User: The target is a bacterial DUF523 domain-containing protein: MEKILISACLVGDKVRYDGRSNYTPLIKQLMEKYELIPFCPEVEGGLLVPRNPSEQKNHKVFDNKGKEVTAYFEKGAELAYNICLYLNIRIAILKERSPSCGVHQVYDGSFSGKLVNGMGVTAKYLKQKGVAVFNEEEILSLLNQ

The starting design is an 81-residue minibinder: DEEEFLELHRASRKFIRALSKKILEKYRPDDDESLQEVVASLSLEDLLEVMEEVVEENGFAEKYHEYFKEFVESMFELSHR

This is the structural model for those sequences.
């Protein structure tokens, strides 16, 4: 069965900055077709739970207190790709709007709820490395292939 | 081996959450202090002691010990940039 990478919060892992998850009910249908490999770039890159929320700004990542956390995000992206190489993963399903995982949109760095077109650090890195990236809103398209 | 890799990966996420909980309990940060700020205030020796407590209390397999140590060392290094 083909393996796919998935943001750990989408499978119910409590790795969000506030200690919650982003569970999607389509996970059971995904598991009928794919083997899901959960991963959280922020946590596995060295950030703890709970943590201050972060947004991208000027190709860097800052938390809401102004601390730069870019290096944690870059470490997480490298680890995500190493997992994809080791397990021959070609598809990743990533949490939209996340500064790590956003596929089409991210917050603009103002901590005001304003979205812009852009990619999270991990999503961008995986795409540049040839991994096909999709957000949780695109799961039905994968299931209909 | 693929199964061992997946076990390590799952254990890693469990370890990180347990590490977070232990730091919170042991150092009890103020409302405006994040766990990352607590880590930045600790020595590597203090962090490795916390890691050992987490490993013992949660029964993590000894084969993961070097990986957990490398994670803590990386976290310490990143926190001091």
């Amino acid at each position: 069965m083909e393996k796919i990478l998935i943001s750990a919060c989408l499978v119910g892992d409590k790795v969000r900055y506030d200690g919650r998850s982003n569970y999607t009910p389509l996970i059971k249908q995904l598991m009928e077709k794919y083997e899901l490999i959960p991963f959280c770039p922020e946590v596995e890159g060295g950030l703890l739970v709970p943590r201050n929320p972060s947004e991208q700004k000027n190709h860097k990542v800052f938390d809401n207190k102004g601390k730069e956390v870019t290096a944690y995000f870059e470490k997480g992206a490298e680890l995500a790709y190493n997992i994809c190489l080791y397990l021959n993963i070609r598809i990743a399903i990533l949490k939209e709007r996340s500064p790590s995982c956003g596929v089409h949109q991210v917050y603009d760095g103002s901590f005001s709820g304003k979205l812009v077109n852009g990619m999270g650090v991990t999503a961008k890195y995986l795409k540049q490395k040839g991994v096909a990236v999709f957000n949780e809103e695109e799961i039905l398209s994968l299931l209909n292939q | 081996d693929e199964e061992e890799f997946l076990e390590l990966h799952r254990a890693s996420r469990k370890f990180i959450r347990a590490l977070s909980k232990k730091i919170l309990e042991k150092y009890r940060p103020d409302d405006d202090e994040s766990l990352q700020e607590v880590v930045a205030s600790l020595s590597l020796e203090d962090l490795l002691e916390v890691m050992e407590e987490v490993v013992e209390e949660n029964g993590f397999a000894e084969k993961y010990h070097e990986y957990f140590k490398e994670f803590v060392e990386s976290m310490f290094e990143l926190s001091h940039r």

How does it sit?

Model: The structures and outcomes here are all computed, and none comes from an assay. Binder helix 1 makes most of the contacts, running from the target's K3, Y86 and L87 past D13 and E44 to V49. Helix 2 rests on target L47 and L48, while helix 4 reaches E44, G46, L48 and Y72.

User: Binder E2 forms a salt bridge with target K3, R13 forms them with target D13 and E44, and M75 rests on target L48. After E2S, R13Q and M75H, does the binder bind more or less avidly?

Model: Less avidly, the predictions say. H75 adds a hydrogen bond to the target's G46 backbone, but all those salt bridges vanish, as does binder R17's. Lost charge pairing may be responsible, though no edit is isolated.

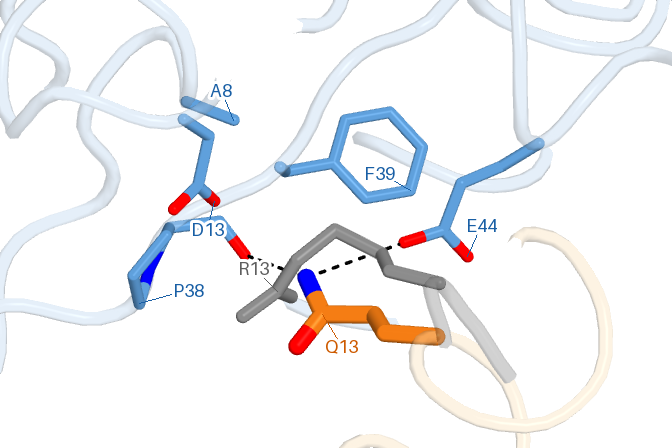
R13Q near target D13, P38 and E44, with the old side chain gray, the new one orange and target residues blue. Throughout, dashed lines are the polar contacts of just the one model drawn; some don't hold up in repeat predictions, and the text doesn't count them.

User: Binder F5, in helix 1, lies against target I83, Y86 and L87. Does F5W improve binding?

Model: No, predicted binding is far worse. The binder adopts another pose, with W5 on target V11, M31 and L36. Tryptophan may be too bulky for the original patch.

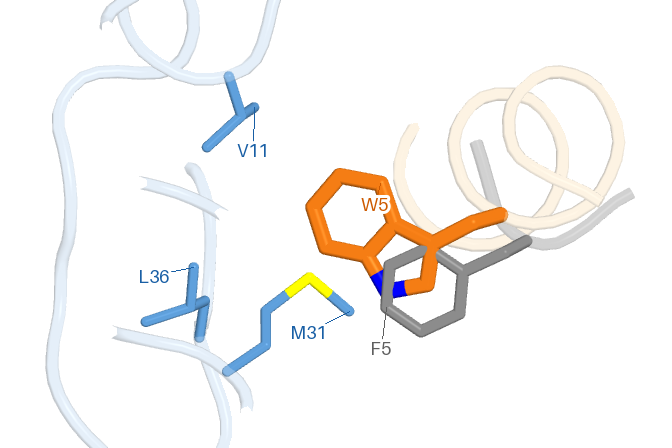
F5W with target V11, M31 and L36, the old binder overlaid on the new pose.

User: Any binding benefit from F5E, at the same patch?

Model: None; it is a large predicted liability, and no reliable pose emerges. A carboxylate probably suits this hydrophobic surface poorly.

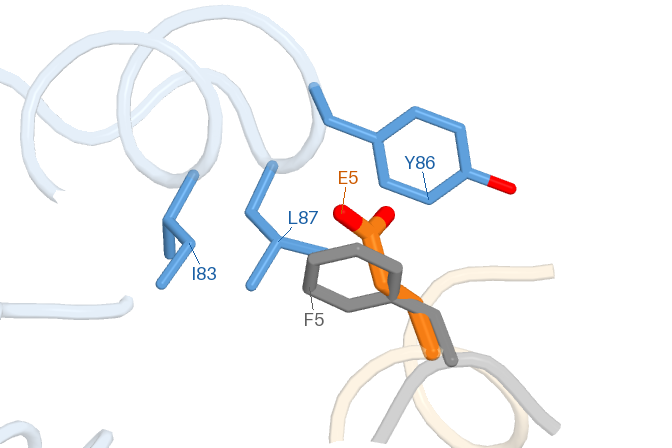
F5E with target I83, Y86 and L87, overlaid on the earlier pose.

User: Binder R17, in helix 1, pairs with target D13. Would one expect R17L to bind less well than the best design so far?

Model: Yes, much weaker binding is expected, with no dependable placement. Leucine cannot form the salt bridge, which may help anchor the helix.

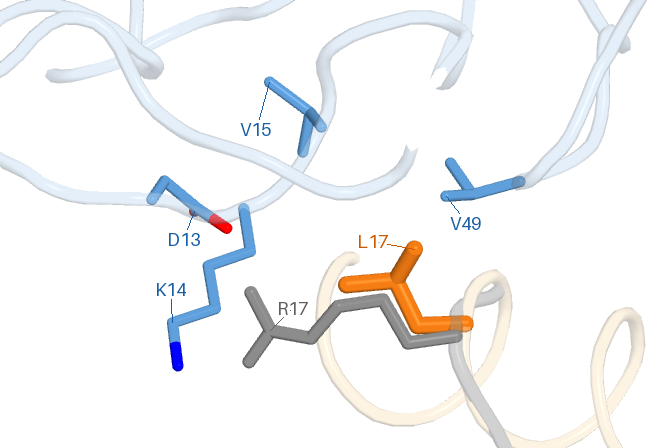
R17L near target D13 and V49, overlaid on the earlier pose.

User: Binder S20, also in helix 1, touches target V49 and hydrogen-bonds to its backbone. Predict the consequence of S20T for target engagement.

Model: Probably far weaker engagement, and the pose is uncertain. Threonine keeps the hydroxyl, so its extra methyl may be more than the site can hold.

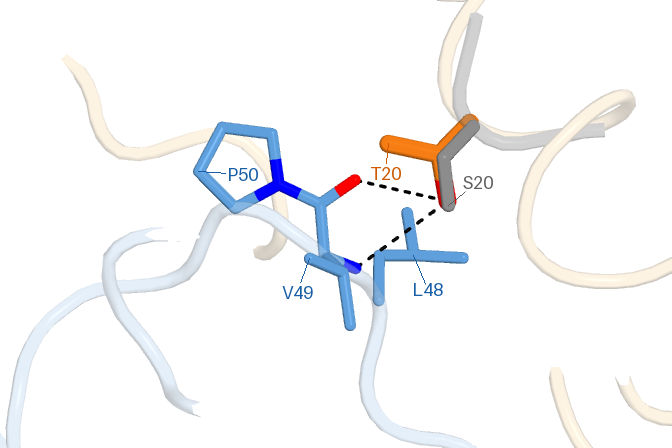
S20T beside target L48, V49 and P50.

User: Binder S34, in a loop, grazes target N52. Is binding worse or better with S34P?

Model: Worse, as modelled. Proline makes fuller contact with N52, so the contacts don't explain the loss.

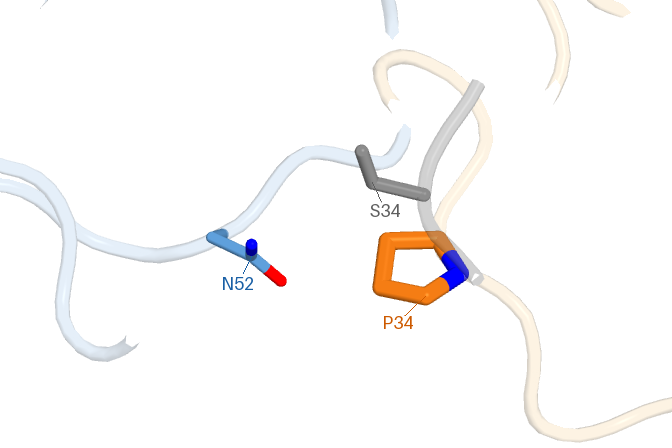
S34P beside target N52.

User: Back at binder S20, against target V49, does S20I make binding more or less avid?

Model: Much less avid in the prediction, with no convincing pose. Isoleucine lacks the hydroxyl and is branched like threonine, again suggesting a tight space.

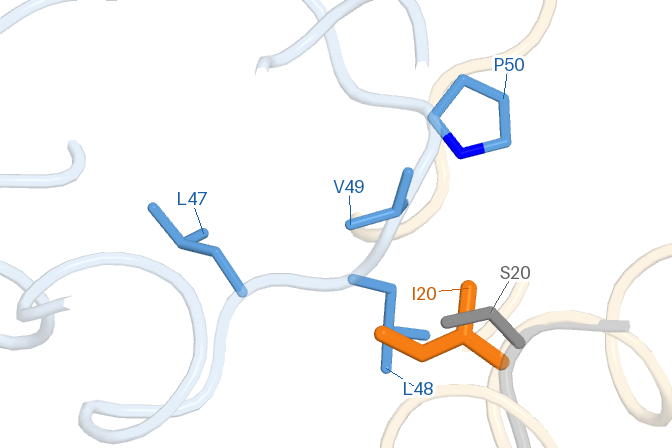
S20I near target L48 and V49, overlaid on the earlier pose.

User: Binder F5 covers target I83, Y86 and L87, R13 pairs with target D13 and E44, and F71 in helix 4 touches target E44 and G46. Do F5Y, R13V and F71W together improve binding?

Model: No, predicted binding is worse. The binder docks differently: Y5 meets target M31 and E35, V13 meets F39, E44 and I83, and W71 takes over Y86 and L87. Losing the arginine's salt bridges may contribute, but the edits cannot be separated.

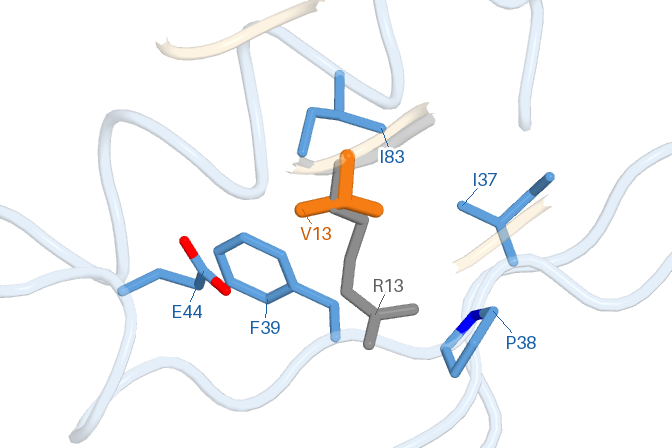
R13V with target F39, E44 and I83, the old binder overlaid on the new pose.

User: Binder Q36, in helix 2, rests on target L47 and L48. Any benefit from Q36Y?

Model: None; it is a predicted liability. Tyrosine hydrogen-bonds to target K67 and touches Y72, which apparently fails to make up for leaving the leucines.

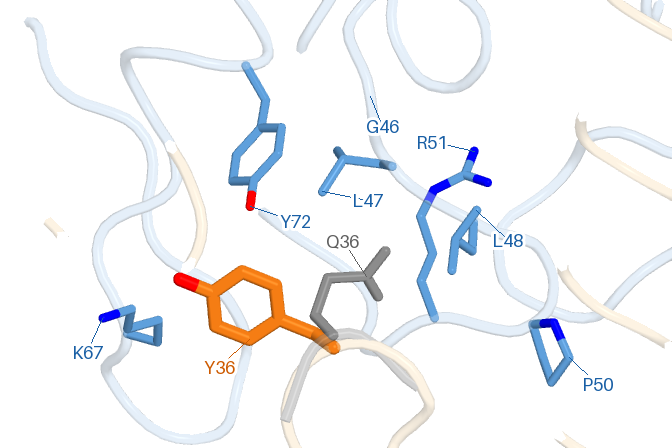
Q36Y among target L47, L48, K67 and Y72.

User: Would one expect weaker binding from R17I, at the binder arginine paired with target D13?

Model: Yes, far weaker binding is expected. The pose changes, putting I17 on target F39, E44 and I83. As with leucine, the missing charge is the likely cause.

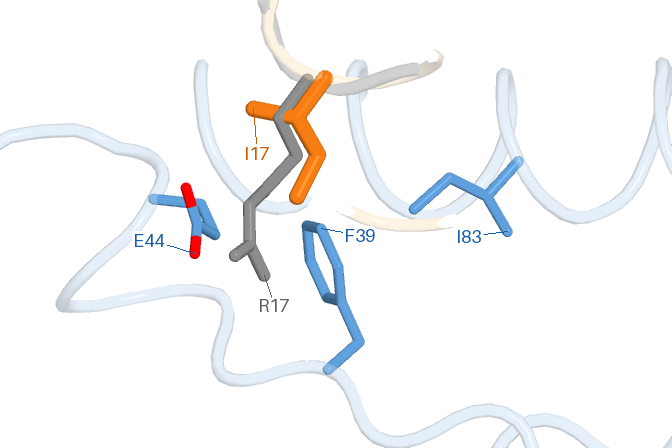
R17I with target F39, E44 and I83, the old binder overlaid on the new pose.

User: Binder R13 bonds to the target's P38 backbone as well as D13 and E44. What does R13N alone do to engagement?

Model: It probably weakens it. Asparagine keeps the backbone bond but neither salt bridge, and binder H9 and R17 lose their bonds to target E44 and D13. The long, charged arginine seems to support a wider network.

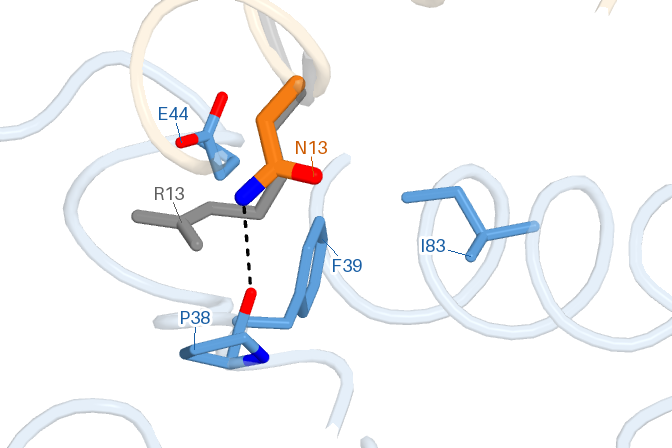
R13N with target P38, F39 and E44, the old binder overlaid on the new pose.

User: Binder A40, in helix 2, has no lasting target contact. Is binding worse or better with A40E?

Model: Better, as modelled. Glutamate reaches target K67, and this added salt bridge likely explains the gain. The variant becomes the best design so far.

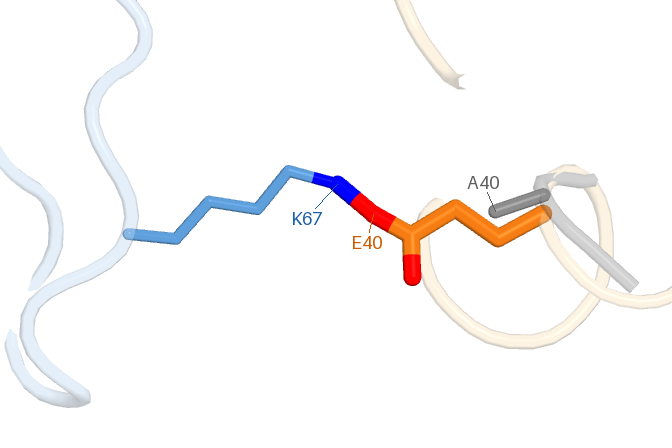
A40E beside target K67.

User: In that design, binder L6 in helix 1 touches target L87. After L6D, is binding more or less avid?

Model: More avid, by prediction, so D6 is carried forward with E40. Aspartate lies against target I37, and binder R13 gains contact with target A8. The helix may settle better, but the contacts offer no clear explanation.

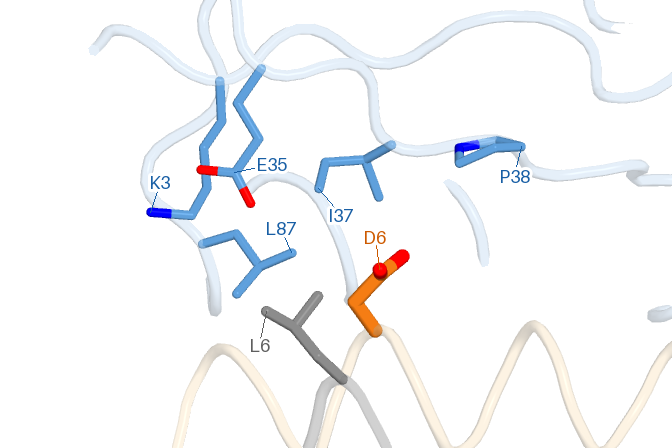
L6D near target K3, I37 and L87.

User: Binder S79, in helix 4, has a backbone hydrogen bond with target Y72. Does S79D improve binding?

Model: No, predicted binding is far worse. Aspartate keeps that bond, adds another to Y72 and pairs with target K67. These contacts don't account for the drop, although competition with binder E40 for the lysine is conceivable.

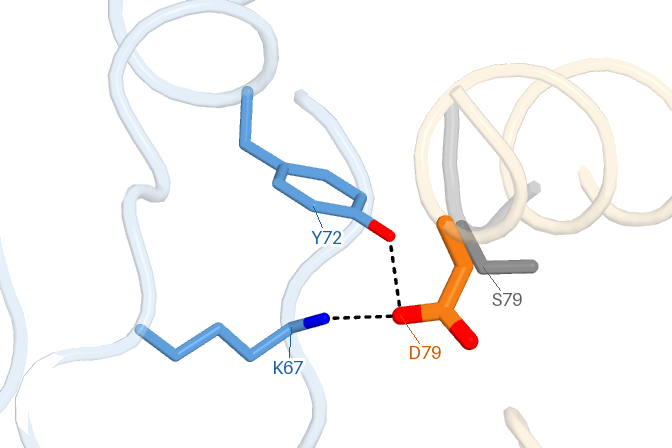
S79D with target K67 and Y72.

User: Binder E2 pairs with target K3, E33 in a loop brushes target K65, and L35 in helix 2 rests on target L48. Any benefit from E2D, E33D and L35F?

Model: No predicted benefit or harm, so none is kept. D2 retains the salt bridge and D33 stays peripheral. F35 moves to target P50, R51 and N52, while binder S20 and L24 pick up L48, perhaps an even trade.

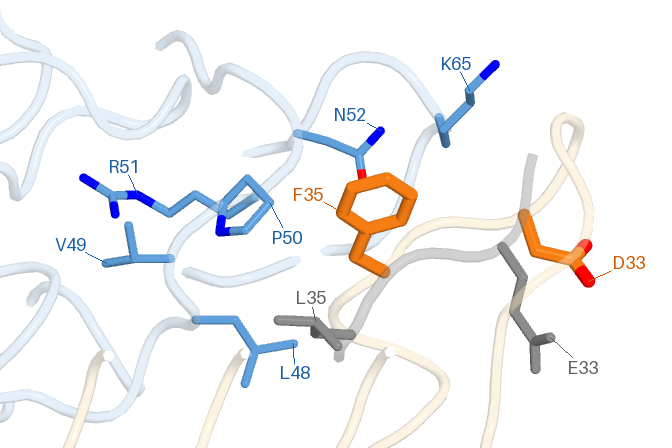
L35F and E33D near target L48, P50, R51, N52 and K65.

User: Binder I23 skims target L48, L35 lies against it, and R81 touches target A71. Would one expect I23N, L35D and R81D to weaken binding?

Model: Yes, a large loss is expected. N23 and D81 make no lasting contact, and D35 has a backbone bond to target N52. The pose shifts, costing binder R13 its bonds to target P38 and E44. Removing hydrophobic cover from L48 may contribute.

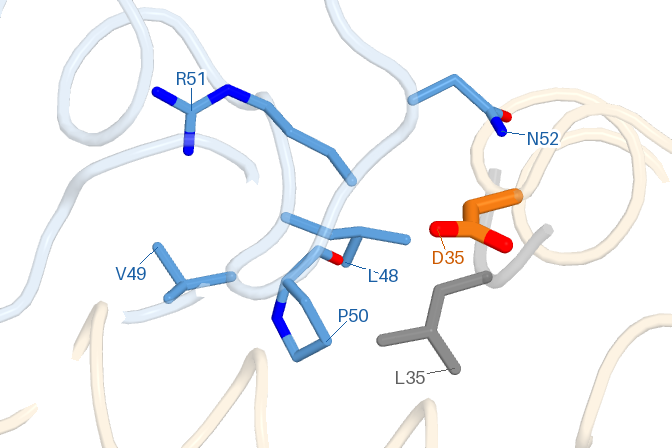
L35D near target L48 and N52.

User: Binder I16, in helix 1, contacts target V43. Predict the consequence of I16H.

Model: Probably no change in engagement, so I16 stays. Histidine keeps V43 and hydrogen-bonds to target E44, but binder H9 loses its own bond to E44, possibly cancelling the gain.

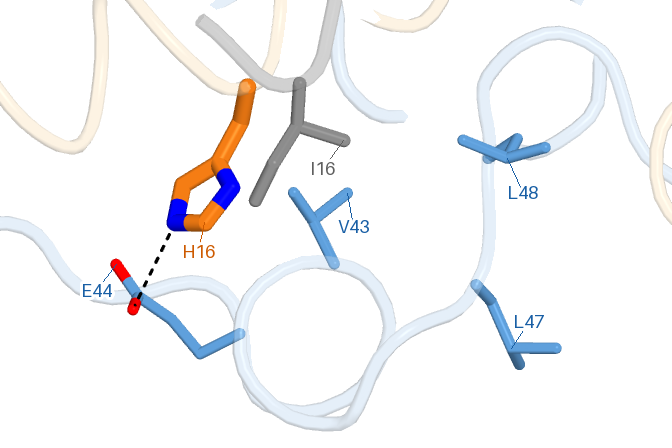
I16H with target V43 and E44.

User: Binder E2 pairs with target K3, F5 covers target I83, Y86 and L87, and F71 touches target E44 and G46. Is binding worse or better with E2D, F5I and F71W?

Model: Better, as modelled, making this the best design so far. D2 keeps the salt bridge, I5 holds Y86 and L87, and W71 hydrogen-bonds to the backbone of target V43 and E44. Tryptophan offers a ring NH that phenylalanine lacks, which may help. However, F71W and E2D each appear in earlier variants that bring no gain, so credit belongs to the combination.

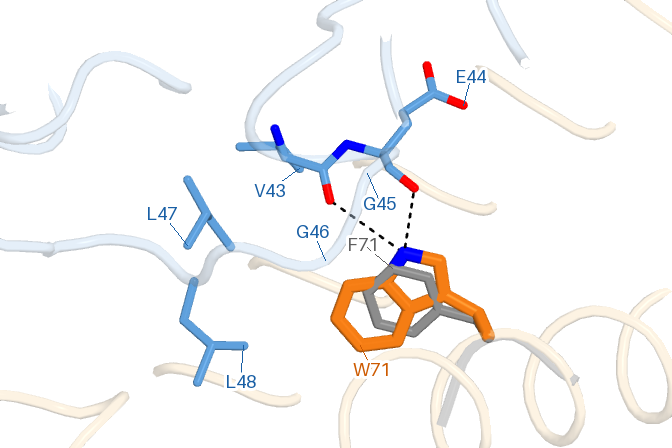
F71W with target V43, E44 and G46.

User: Binder S20 still bonds to the target's V49 backbone. After S20P, is binding more or less avid?

Model: Far less avid, the predictions say. Proline hardly reaches V49, and binder D2 loses target K3 and L87. Proline cannot donate the hydrogen bond and may distort helix 1.

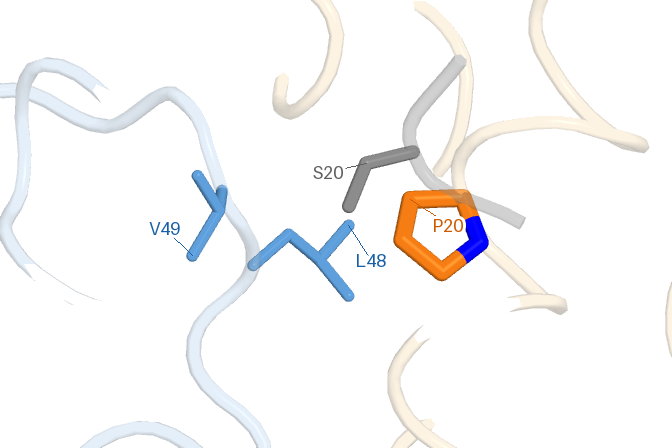
S20P beside target L48 and V49.

User: Which design is best overall?

Model: The one carrying E2D, F5I, L6D, A40E and F71W. Its modelled interface is confident, and its predicted binding is far better than the starting design's.

Its sequence is: DDEEIDELHRASRKFIRALSKKILEKYRPDDDESLQEVVESLSLEDLLEVMEEVVEENGFAEKYHEYFKEWVESMFELSHR

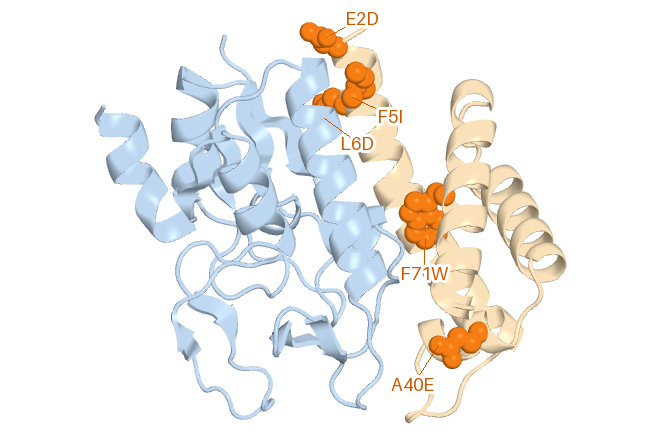
The final complex, with the target pale blue, the binder pale orange and side chains that differ from the start as orange spheres.

User: What does this target want from a binder?

Model: The predictions favor a well-anchored helix 1: arginines at 13 and 17 for target D13 and E44, a small serine at 20 for the target's V49 backbone, and a moderately sized hydrophobic residue at 5 for target Y86 and L87. They favor aspartate at binder position 6 and glutamate at 40, facing target K67. The best design also has an acid at 2 for target K3, tryptophan at 71 for the target's V43 and E44 backbone, and L35 and Q36 covering target L48.

They disfavor uncharged replacements at binder positions 13 and 17, branched residues or proline at 20, and tryptophan or glutamate at 5. Proline at 34, tyrosine at 36 and aspartate at 79 also lower predicted binding despite forming new contacts, so an added contact is no guarantee of a better design.